Substitutions in a minibinder against Leptospira SCO1/SenC

The target is SCO1/SenC from Leptospira: MDLSSAWETDQGKTVTFQKLAGEKFILSVFYTSCKTVCPLVIRDLKEMDRNRTFQNEKIVLVDIDAKDKAIDLENFRKREELNDRWILIRGTEPNIRELAAVLEINYRSNGPEIEHTVGKFEVSEDGQIRKIIERKPVLE

The starting minibinder is: NNNDFSFSDEEIARFMRDFDRYYDERKKEGDSTFREILIEFLENHPSYRRFRRYLERLMEEIFQ

Here is the predicted structure of the unmutated complex.
């Protein structure tokens, strides 16, 4: 994955994963017309944050619908009540496809619905990506 | 070409409100995870079977 690829925030800022990866962060995907799955993923992430699974990391959400505009991301932030620790970014179709391949996320960007697997990831300071797996089932 | 998963804003709001209330109560009772509580909610609320089918299609990692 090219960590220097440019992404745009909902506030119109250009960012790169290289700059973001200088600090550990949490990563997941969404799209703004996603009215059930994405709100549930956000609730899960908020709960993990409250339970101190995260150590104040920024939470980066990547919009996988290349047709969404910055205003759509801004409206999503407002709807989901996301504070400034949440970084919403959009990018080009090629950048989205490359990210999805790296994260091993299956998605279809065709039609009115985007089907995708849900994933939560931790990105380390050196850019290594680990999928977050629920750890509750410890051997008993 | 599939309209089984079209939900009105009112349907979505009701689902989310019912789930949020159920979740809050279940967290008071123990240390169940978000995943466990969501699955439990959907099993105990067959009126939300359309949402369950939609979520199973899109959230495979939660239902596995």
């Amino acid at each position: 994955m090219d960590l220097s690829s440019a992404w745009e925030t909902d506030q119109g800022k250009t960012v790169t994963f290289q700059k973001l990866a200088g600090e550990k962060f949490i990563l997941s995907v969404f799209y703004t017309s996603c009215k059930t799955v994405c709100p549930l993923v956000i609730r899960d992430l908020k709960e993990m944050d409250r339970n101190r699974t995260f150590q104040n990391e920024k939470i980066v959400l990547v919009d996988i619908d290349a047709k969404d505009k910055a205003i759509d991301l801004e409206n999503f932030r407002k709807r989901e009540e996301l504070n400034d620790r949440w970084i919403l970014i959009r990018g080009t179709e090629p950048n989205i496809r490359e990210l999805a391949a790296v994260l091993e996320i299956n998605y279809r960007s065709n039609g009115p619905e985007i089907e995708h697997t849900v994933g939560k990831f931790e990105v380390s300071e050196d850019g290594q990506i680990r999928k977050i797996i629920e750890r509750k089932p410890v051997l008993e | 070409n599939n309209n089984d998963f079209s939900f009105s804003d009112e349907e979505i709001a009701r689902f989310m409100r019912d789930f949020d209330r159920y979740y809050d109560e279940r967290k008071k009772e123990g240390d169940s995870t978000f995943r466990e509580i969501l699955i439990e909610f959907l099993e105990n609320h067959p009126s939300y079977r359309r949402f369950r089918r939609y979520l199973e299609r899109l959230m495979e990692e939660i239902f596995q």

All structures and effects on binding described here are computed predictions, not measurements.

Step 1 changes binder phenylalanine 34 to arginine. Next to the starting design, which is the current lead, the variant is predicted to bind far worse. Phe34, on helix 2, rests against target Leu40, Arg43 and Asp44, and with arginine no reliable complex emerges. A positive charge probably sits badly between a leucine and another arginine. Phe34 stays.

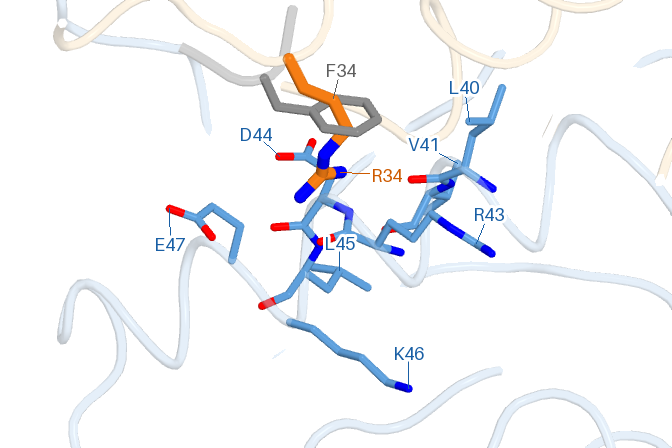
Phenylalanine 34 to arginine, overlaid on the earlier pose near target Leu40, Arg43 and Asp44, with the old side chain gray, the new one orange and target residues blue. These views use one predicted model apiece and draw its polar contacts as dashes; the discussion ignores those that don't recur across predictions.

Step 2 changes methionine 16 to leucine and brings a predicted gain in affinity. On helix 1, methionine touches target Thr36, Pro39 and Leu40; leucine keeps the proline and leucine contacts and trades Thr36 for Arg43. Its branched, less flexible side chain may fit this surface more neatly. The variant becomes the current lead.

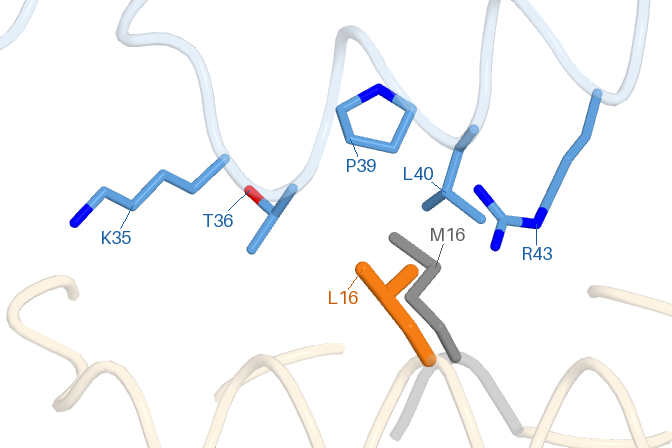
Methionine 16 to leucine, near target Thr36, Pro39, Leu40 and Arg43.

Step 3 changes phenylalanine 34 to leucine and leucine 55 to phenylalanine. Predicted affinity decreases relative to the current lead. The smaller Leu34 reaches only target Leu40, while Phe55, on helix 3, spreads from Leu40 onto target Thr36 and Val37. The binder shifts, breaking its Arg57 salt bridge to target Glu115 and its Met59 contacts with target Val37 and Val118. Either substitution could be responsible, and neither is kept.

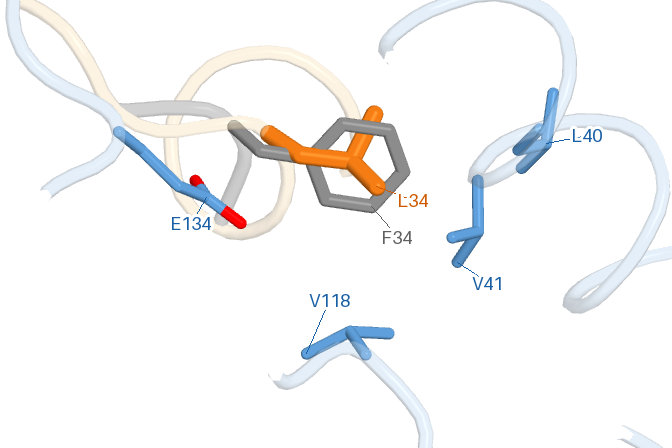
Phenylalanine 34 to leucine, with the old binder overlaid on the new pose, near target Leu40 and Val41.

Step 4 changes glutamine 64 to asparagine, and the modelled binder appears to hold the target just as tightly. Neither residue makes a lasting contact from the end of the chain. The current lead stands.

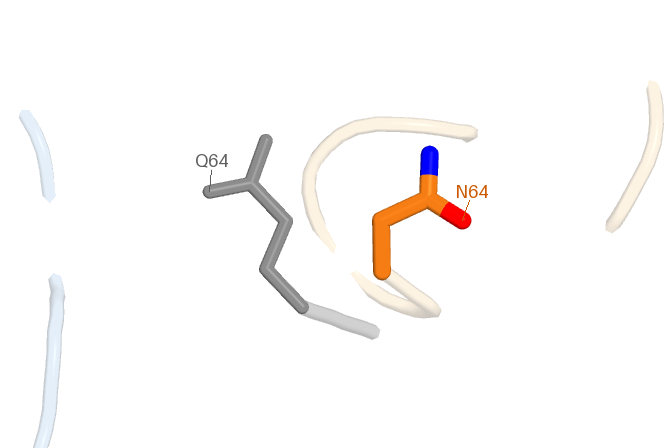
Glutamine 64 to asparagine, with no target residue near enough to draw.

Step 5 changes phenylalanine 15 to asparagine and tyrosine 54 to isoleucine. The model suggests that the pair severely hinders recognition. In the current lead, Phe15 lies against target Leu40 and Tyr54 against target Thr36; the variant cannot be placed with confidence. Losing both rings may remove too much nonpolar surface, and the pair is dropped.

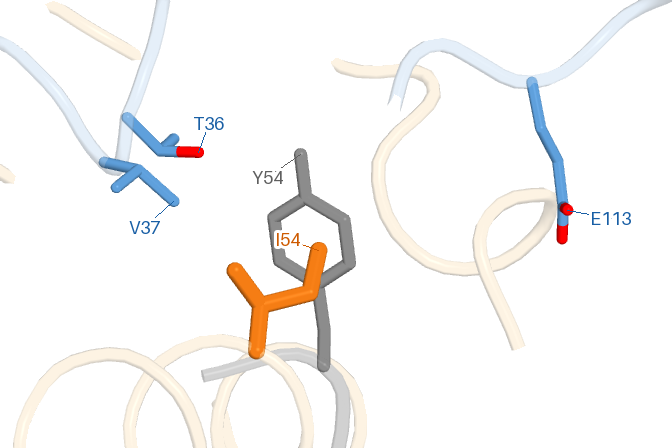
Tyrosine 54 to isoleucine, near target Thr36, Val37 and Glu113.

Step 6 changes phenylalanine 51 to histidine. In the modelled complex, the variant binds less favorably than the current lead. Phe51, on helix 3, meets target Thr36, a contact the more polar histidine does not hold. The binder moves, reaching target Leu139 and Glu140 while its Leu55 leaves target Leu40 and its Met59 leaves target Val37 and Val118. The new contacts apparently do not compensate, and Phe51 stays.

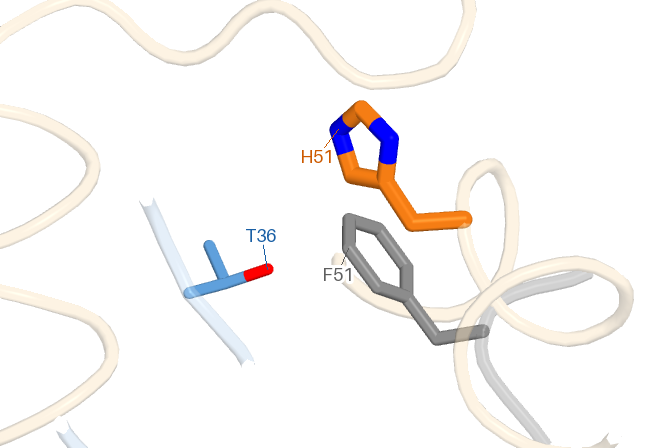
Phenylalanine 51 to histidine, near target Thr36.

Step 7 changes aspartate 31 to asparagine and phenylalanine 34 to histidine. Next to the current lead, predicted binding is far worse. Loop residue Asp31 has no steady partner on the target, so suspicion for the poorly defined complex falls on putting a polar ring where Phe34 covers target Leu40. The pairing prevents certainty, and both are discarded.

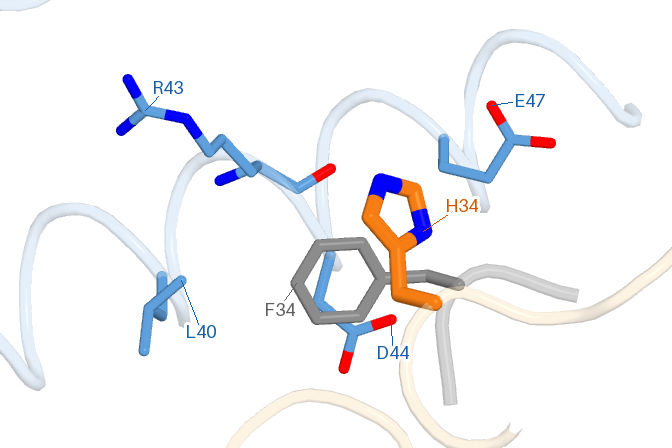
Phenylalanine 34 to histidine, overlaid on the earlier pose near target Leu40, Arg43 and Asp44.

Step 8 changes aspartate 20 to isoleucine and phenylalanine 34 to lysine, for a large predicted loss of affinity. Isoleucine cannot reproduce the salt bridge from binder Asp20 to target Arg43, and lysine would bring positive charge near that same arginine. Both may contribute to the lack of a dependable pose. Neither is kept.

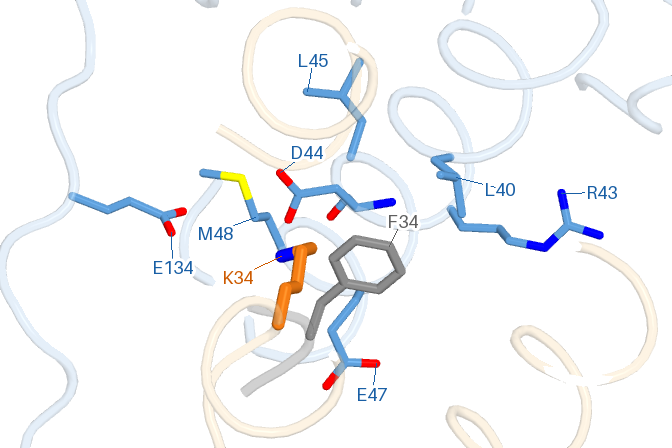
Phenylalanine 34 to lysine, overlaid on the earlier pose near target Leu40, Arg43 and Asp44.

Step 9 changes aspartate 9 to glutamate and phenylalanine 15 to methionine. Computed affinity falls relative to the current lead. Binder Asp9 forms a salt bridge with target Lys35, which glutamate only grazes despite its identical charge, and Met15 loses the ring's contact with target Leu40. As the binder shifts, its Met59 again leaves target Val37 and Val118. The pair is set aside.

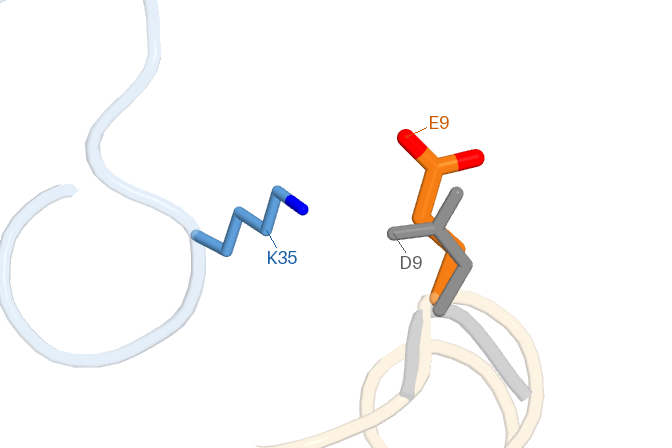
Aspartate 9 to glutamate, near target Lys35.

Step 10 changes tyrosine 23 to phenylalanine and isoleucine 62 to valine, and the modelled binder appears to bind more tightly. Phe23 gives up tyrosine's hydrogen bond to target Glu47 but still lies against it. On helix 3, Val62 meets target Val118, where isoleucine had no stable contact. The hydrogen bond seems dispensable and the new nonpolar contact may help, though neither effect is isolated. Both substitutions enter the current lead.

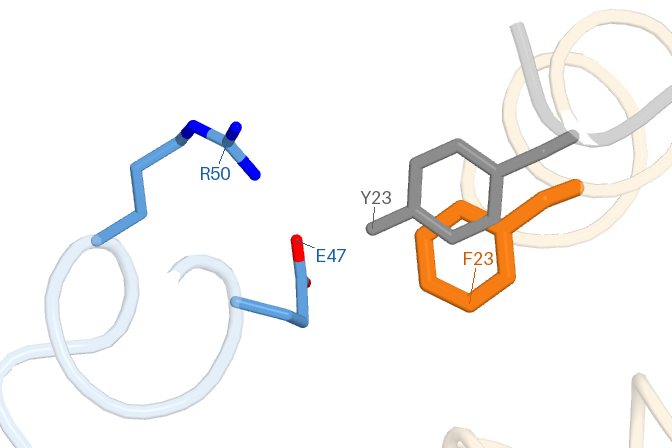
Tyrosine 23 to phenylalanine, near target Glu47 and Arg50.

Step 11 changes phenylalanine 23 back to tyrosine and leucine 55 to tyrosine. The model suggests that this greatly hinders recognition. Binder Tyr23 regains its hydrogen bond to target Glu47, while Tyr55 touches target Thr36, Val37 and Leu40 and hydrogen bonds to the Thr36 backbone. These added contacts do not explain the loss, although the pose shifts and binder Met59 leaves target Val37, perhaps because of the bulk at 55. Neither is kept.

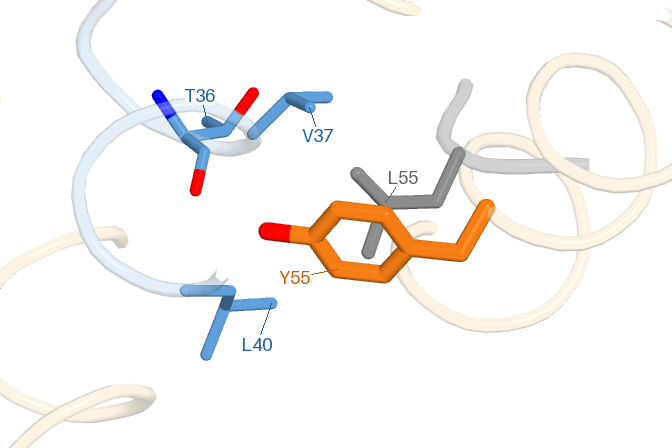
Leucine 55 to tyrosine, near target Thr36, Val37 and Leu40.

Step 12 changes arginine 52 to lysine and tyrosine 54 to methionine. In the modelled complex, the variant binds more favorably than the current lead. Tyr54 by now only brushes target Thr36 and Glu113, whereas flexible methionine settles onto Thr36. Binder Phe15 also gains that threonine as Ile12 leaves it, and binder Glu36 reaches target Lys136. Position 52 has no steady contact either way, making methionine the likelier cause, but both are carried forward.

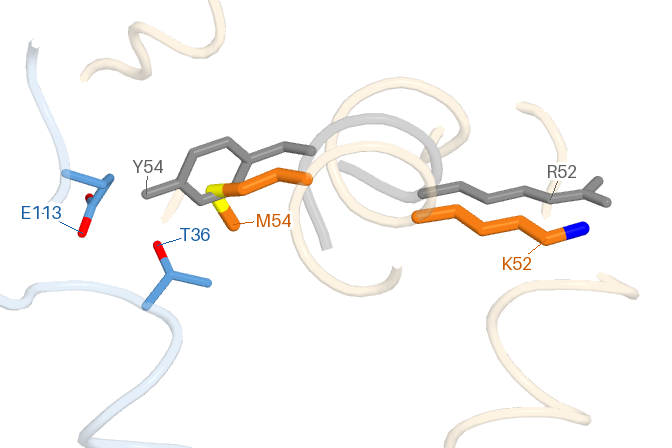
Tyrosine 54 to methionine and arginine 52 to lysine, with target Thr36 and Glu113.

Step 13 changes phenylalanine 19 to leucine and phenylalanine 63 to asparagine. Next to the current lead, the variant is predicted to bind far worse. On helix 1, Phe19 presses on target Leu40, which the shorter leucine scarcely reaches, and the pose shifts. Position 63 holds no target contact before or after, though it could matter to the binder's fold. Both phenylalanines stay.

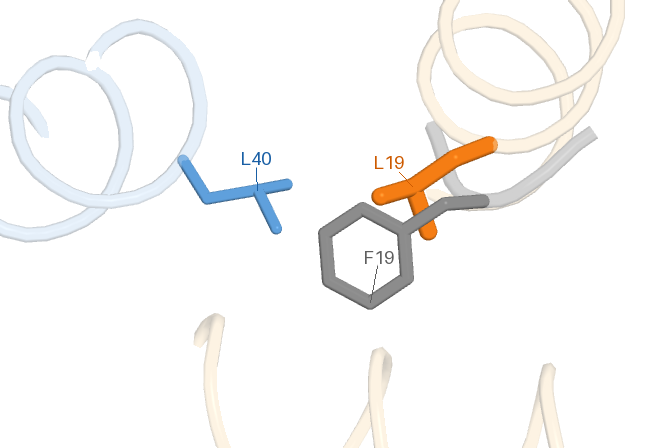
Phenylalanine 19 to leucine, near target Leu40.

Step 14 changes phenylalanine 15 to methionine and arginine 35 to alanine, giving a large predicted loss of affinity. Met15 only skims target Thr36, where the ring made firm contact, and binder Glu36 leaves target Lys136. Position 35 is marginal to target Glu134 with either residue. The missing ring is a plausible but unproven cause, and the pair is dropped.

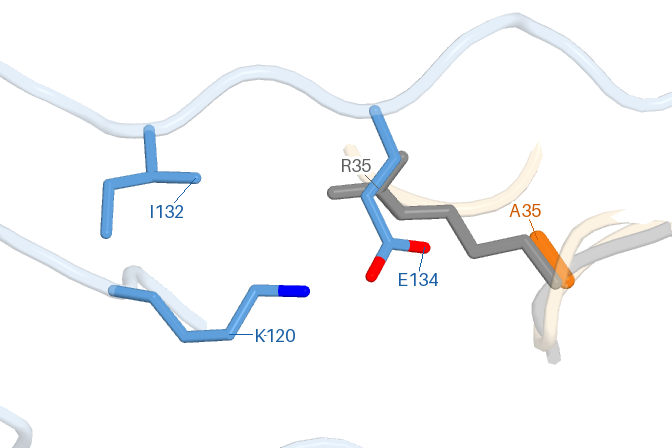
Arginine 35 to alanine, near target Lys120, Ile132 and Glu134.

Step 15 changes isoleucine 12 to serine. Predicted affinity increases over the current lead. On helix 1, serine preserves isoleucine's contact with target Lys35 and adds a hydrogen bond to target Thr36, while binder Met54 gains target Val37. A small hydroxyl side chain probably suits these polar loop residues better. This variant becomes the current lead.

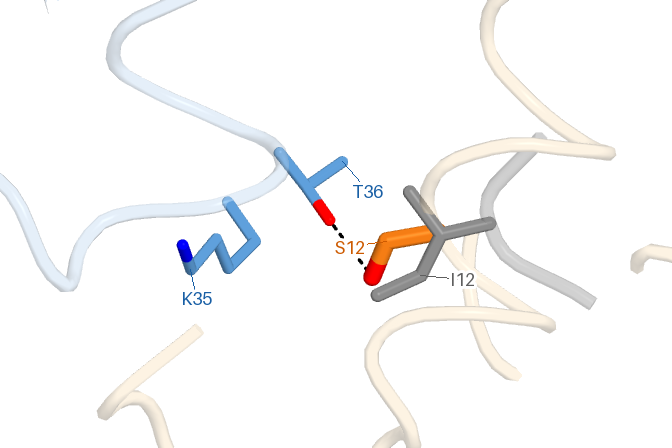
Isoleucine 12 to serine, near target Lys35 and Thr36.

Step 16 changes aspartate 20 to tryptophan and phenylalanine 23 to glutamate, and the modelled binder appears to bind far less tightly. Trp20 touches target Leu40 and Arg43 but forfeits aspartate's salt bridge. Binder Glu23 pairs with that arginine instead, yet lies close to target Glu47, where like charges probably repel. The pose shifts and binder Leu16 loses the arginine. Neither substitution is kept.

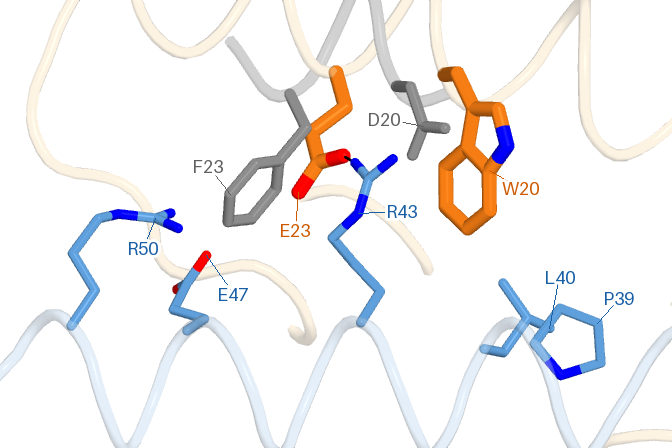
Aspartate 20 to tryptophan and phenylalanine 23 to glutamate, near target Leu40, Arg43 and Glu47.

Step 17 changes asparagine 3 to lysine and glutamate 60 to aspartate. The model suggests that recognition is essentially unaffected. Binder position 3 loses a faint contact with target Glu113, and position 60 has no steady partner either way. A shift lets the backbone of binder Val62 hydrogen bond to target Lys120, without evident benefit. The current lead stands.

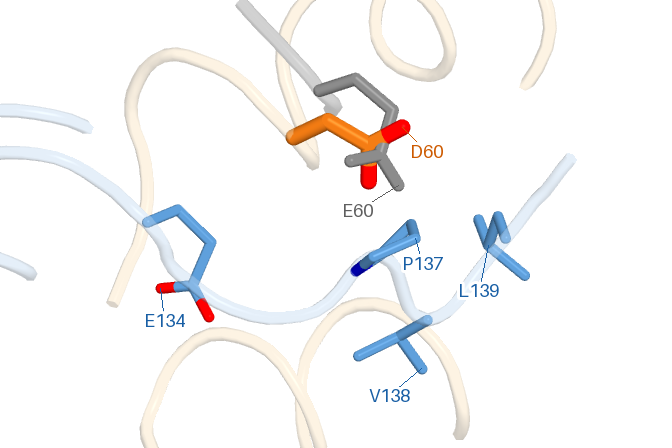
Glutamate 60 to aspartate, near target Glu134, Pro137 and Leu139.

Step 18 again changes glutamine 64 to asparagine. In the modelled complex, the variant binds about as favorably as the current lead. Glutamine now grazes target Ile133 and Glu134 and asparagine does not, suggesting that these contacts count for little. Gln64 stays.

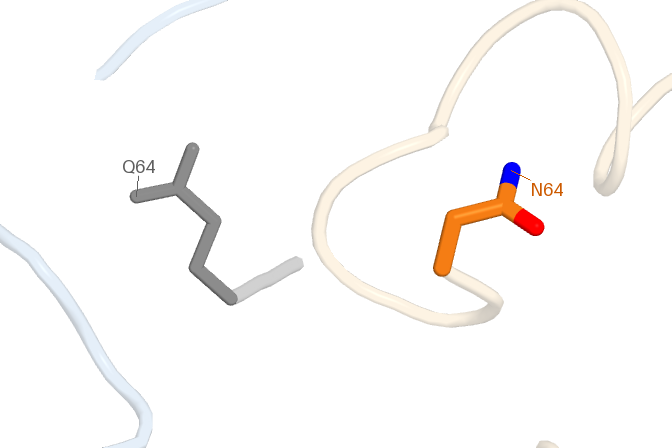
Glutamine 64 to asparagine, with the old binder overlaid on the new pose and no target residue near enough to draw.

Step 19 changes glutamate 61 to alanine. Next to the current lead, predicted binding is worse. Binder Glu61 lightly touches target Lys131, while alanine just reaches target Val118. The binder shifts, and its Phe51 and Met54 both leave target Thr36. Even a loose charge attraction may help position helix 3. Glu61 stays.

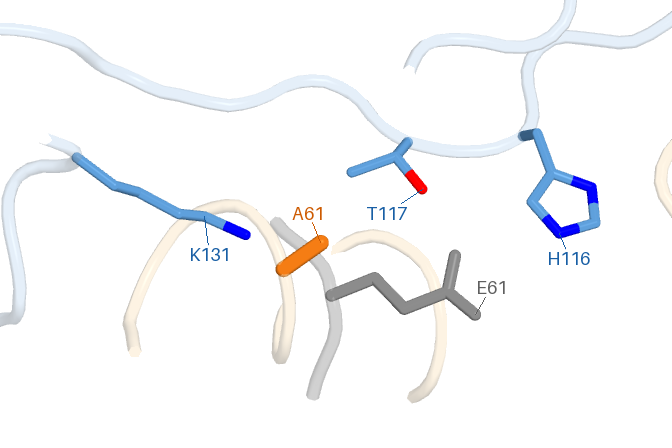
Glutamate 61 to alanine, near target His116, Thr117 and Lys131.

The best design is the one from step 15, which carries Ser12, Leu16, Phe23, Lys52, Met54 and Val62 and is predicted to bind far better than the start. Its sequence is: NNNDFSFSDEESARFLRDFDRYFDERKKEGDSTFREILIEFLENHPSYRRFKRMLERLMEEVFQ

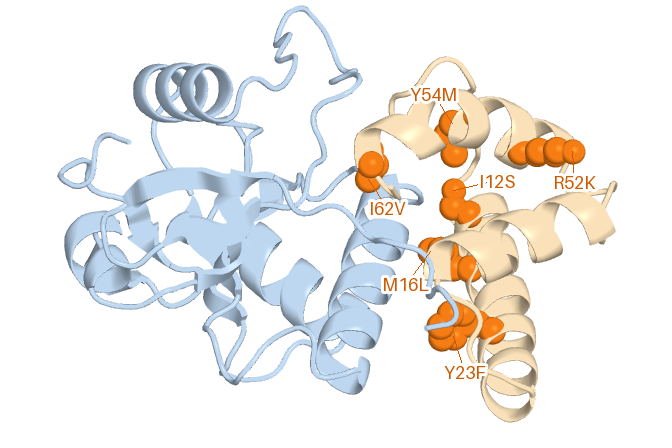
The final complex, with the target pale blue, the binder pale orange and side chains that differ from the start as orange spheres.

The predictions favor a nonpolar face centered on target Leu40, built from binder Phe15, Leu16, Phe19, Phe34 and Leu55. Leucine outperforms methionine at 16. Every variant replacing phenylalanine at 15, 19 or 34, or placing a ring at 55, fares worse, although among these only position 34 is tested alone. Along helix 3, the favored design sets Phe51 and Met54 against target Thr36, Leu58 against target Val37 and His116, and Val62 against target Val118.

Around that face, the predictions favor a small hydrogen-bonding residue at binder position 12 for target Thr36, and retaining acids at 20 and 61 near target Arg43 and Lys131. Target Glu47 is met by the binder's uncharged Phe23 and a salt bridge from its Lys27. The predictions argue against charged or polar residues at 34, histidine at 51 and, less certainly, an acid at 23. Extra contacts are no assurance of predicted improvement when they come with a displaced binder.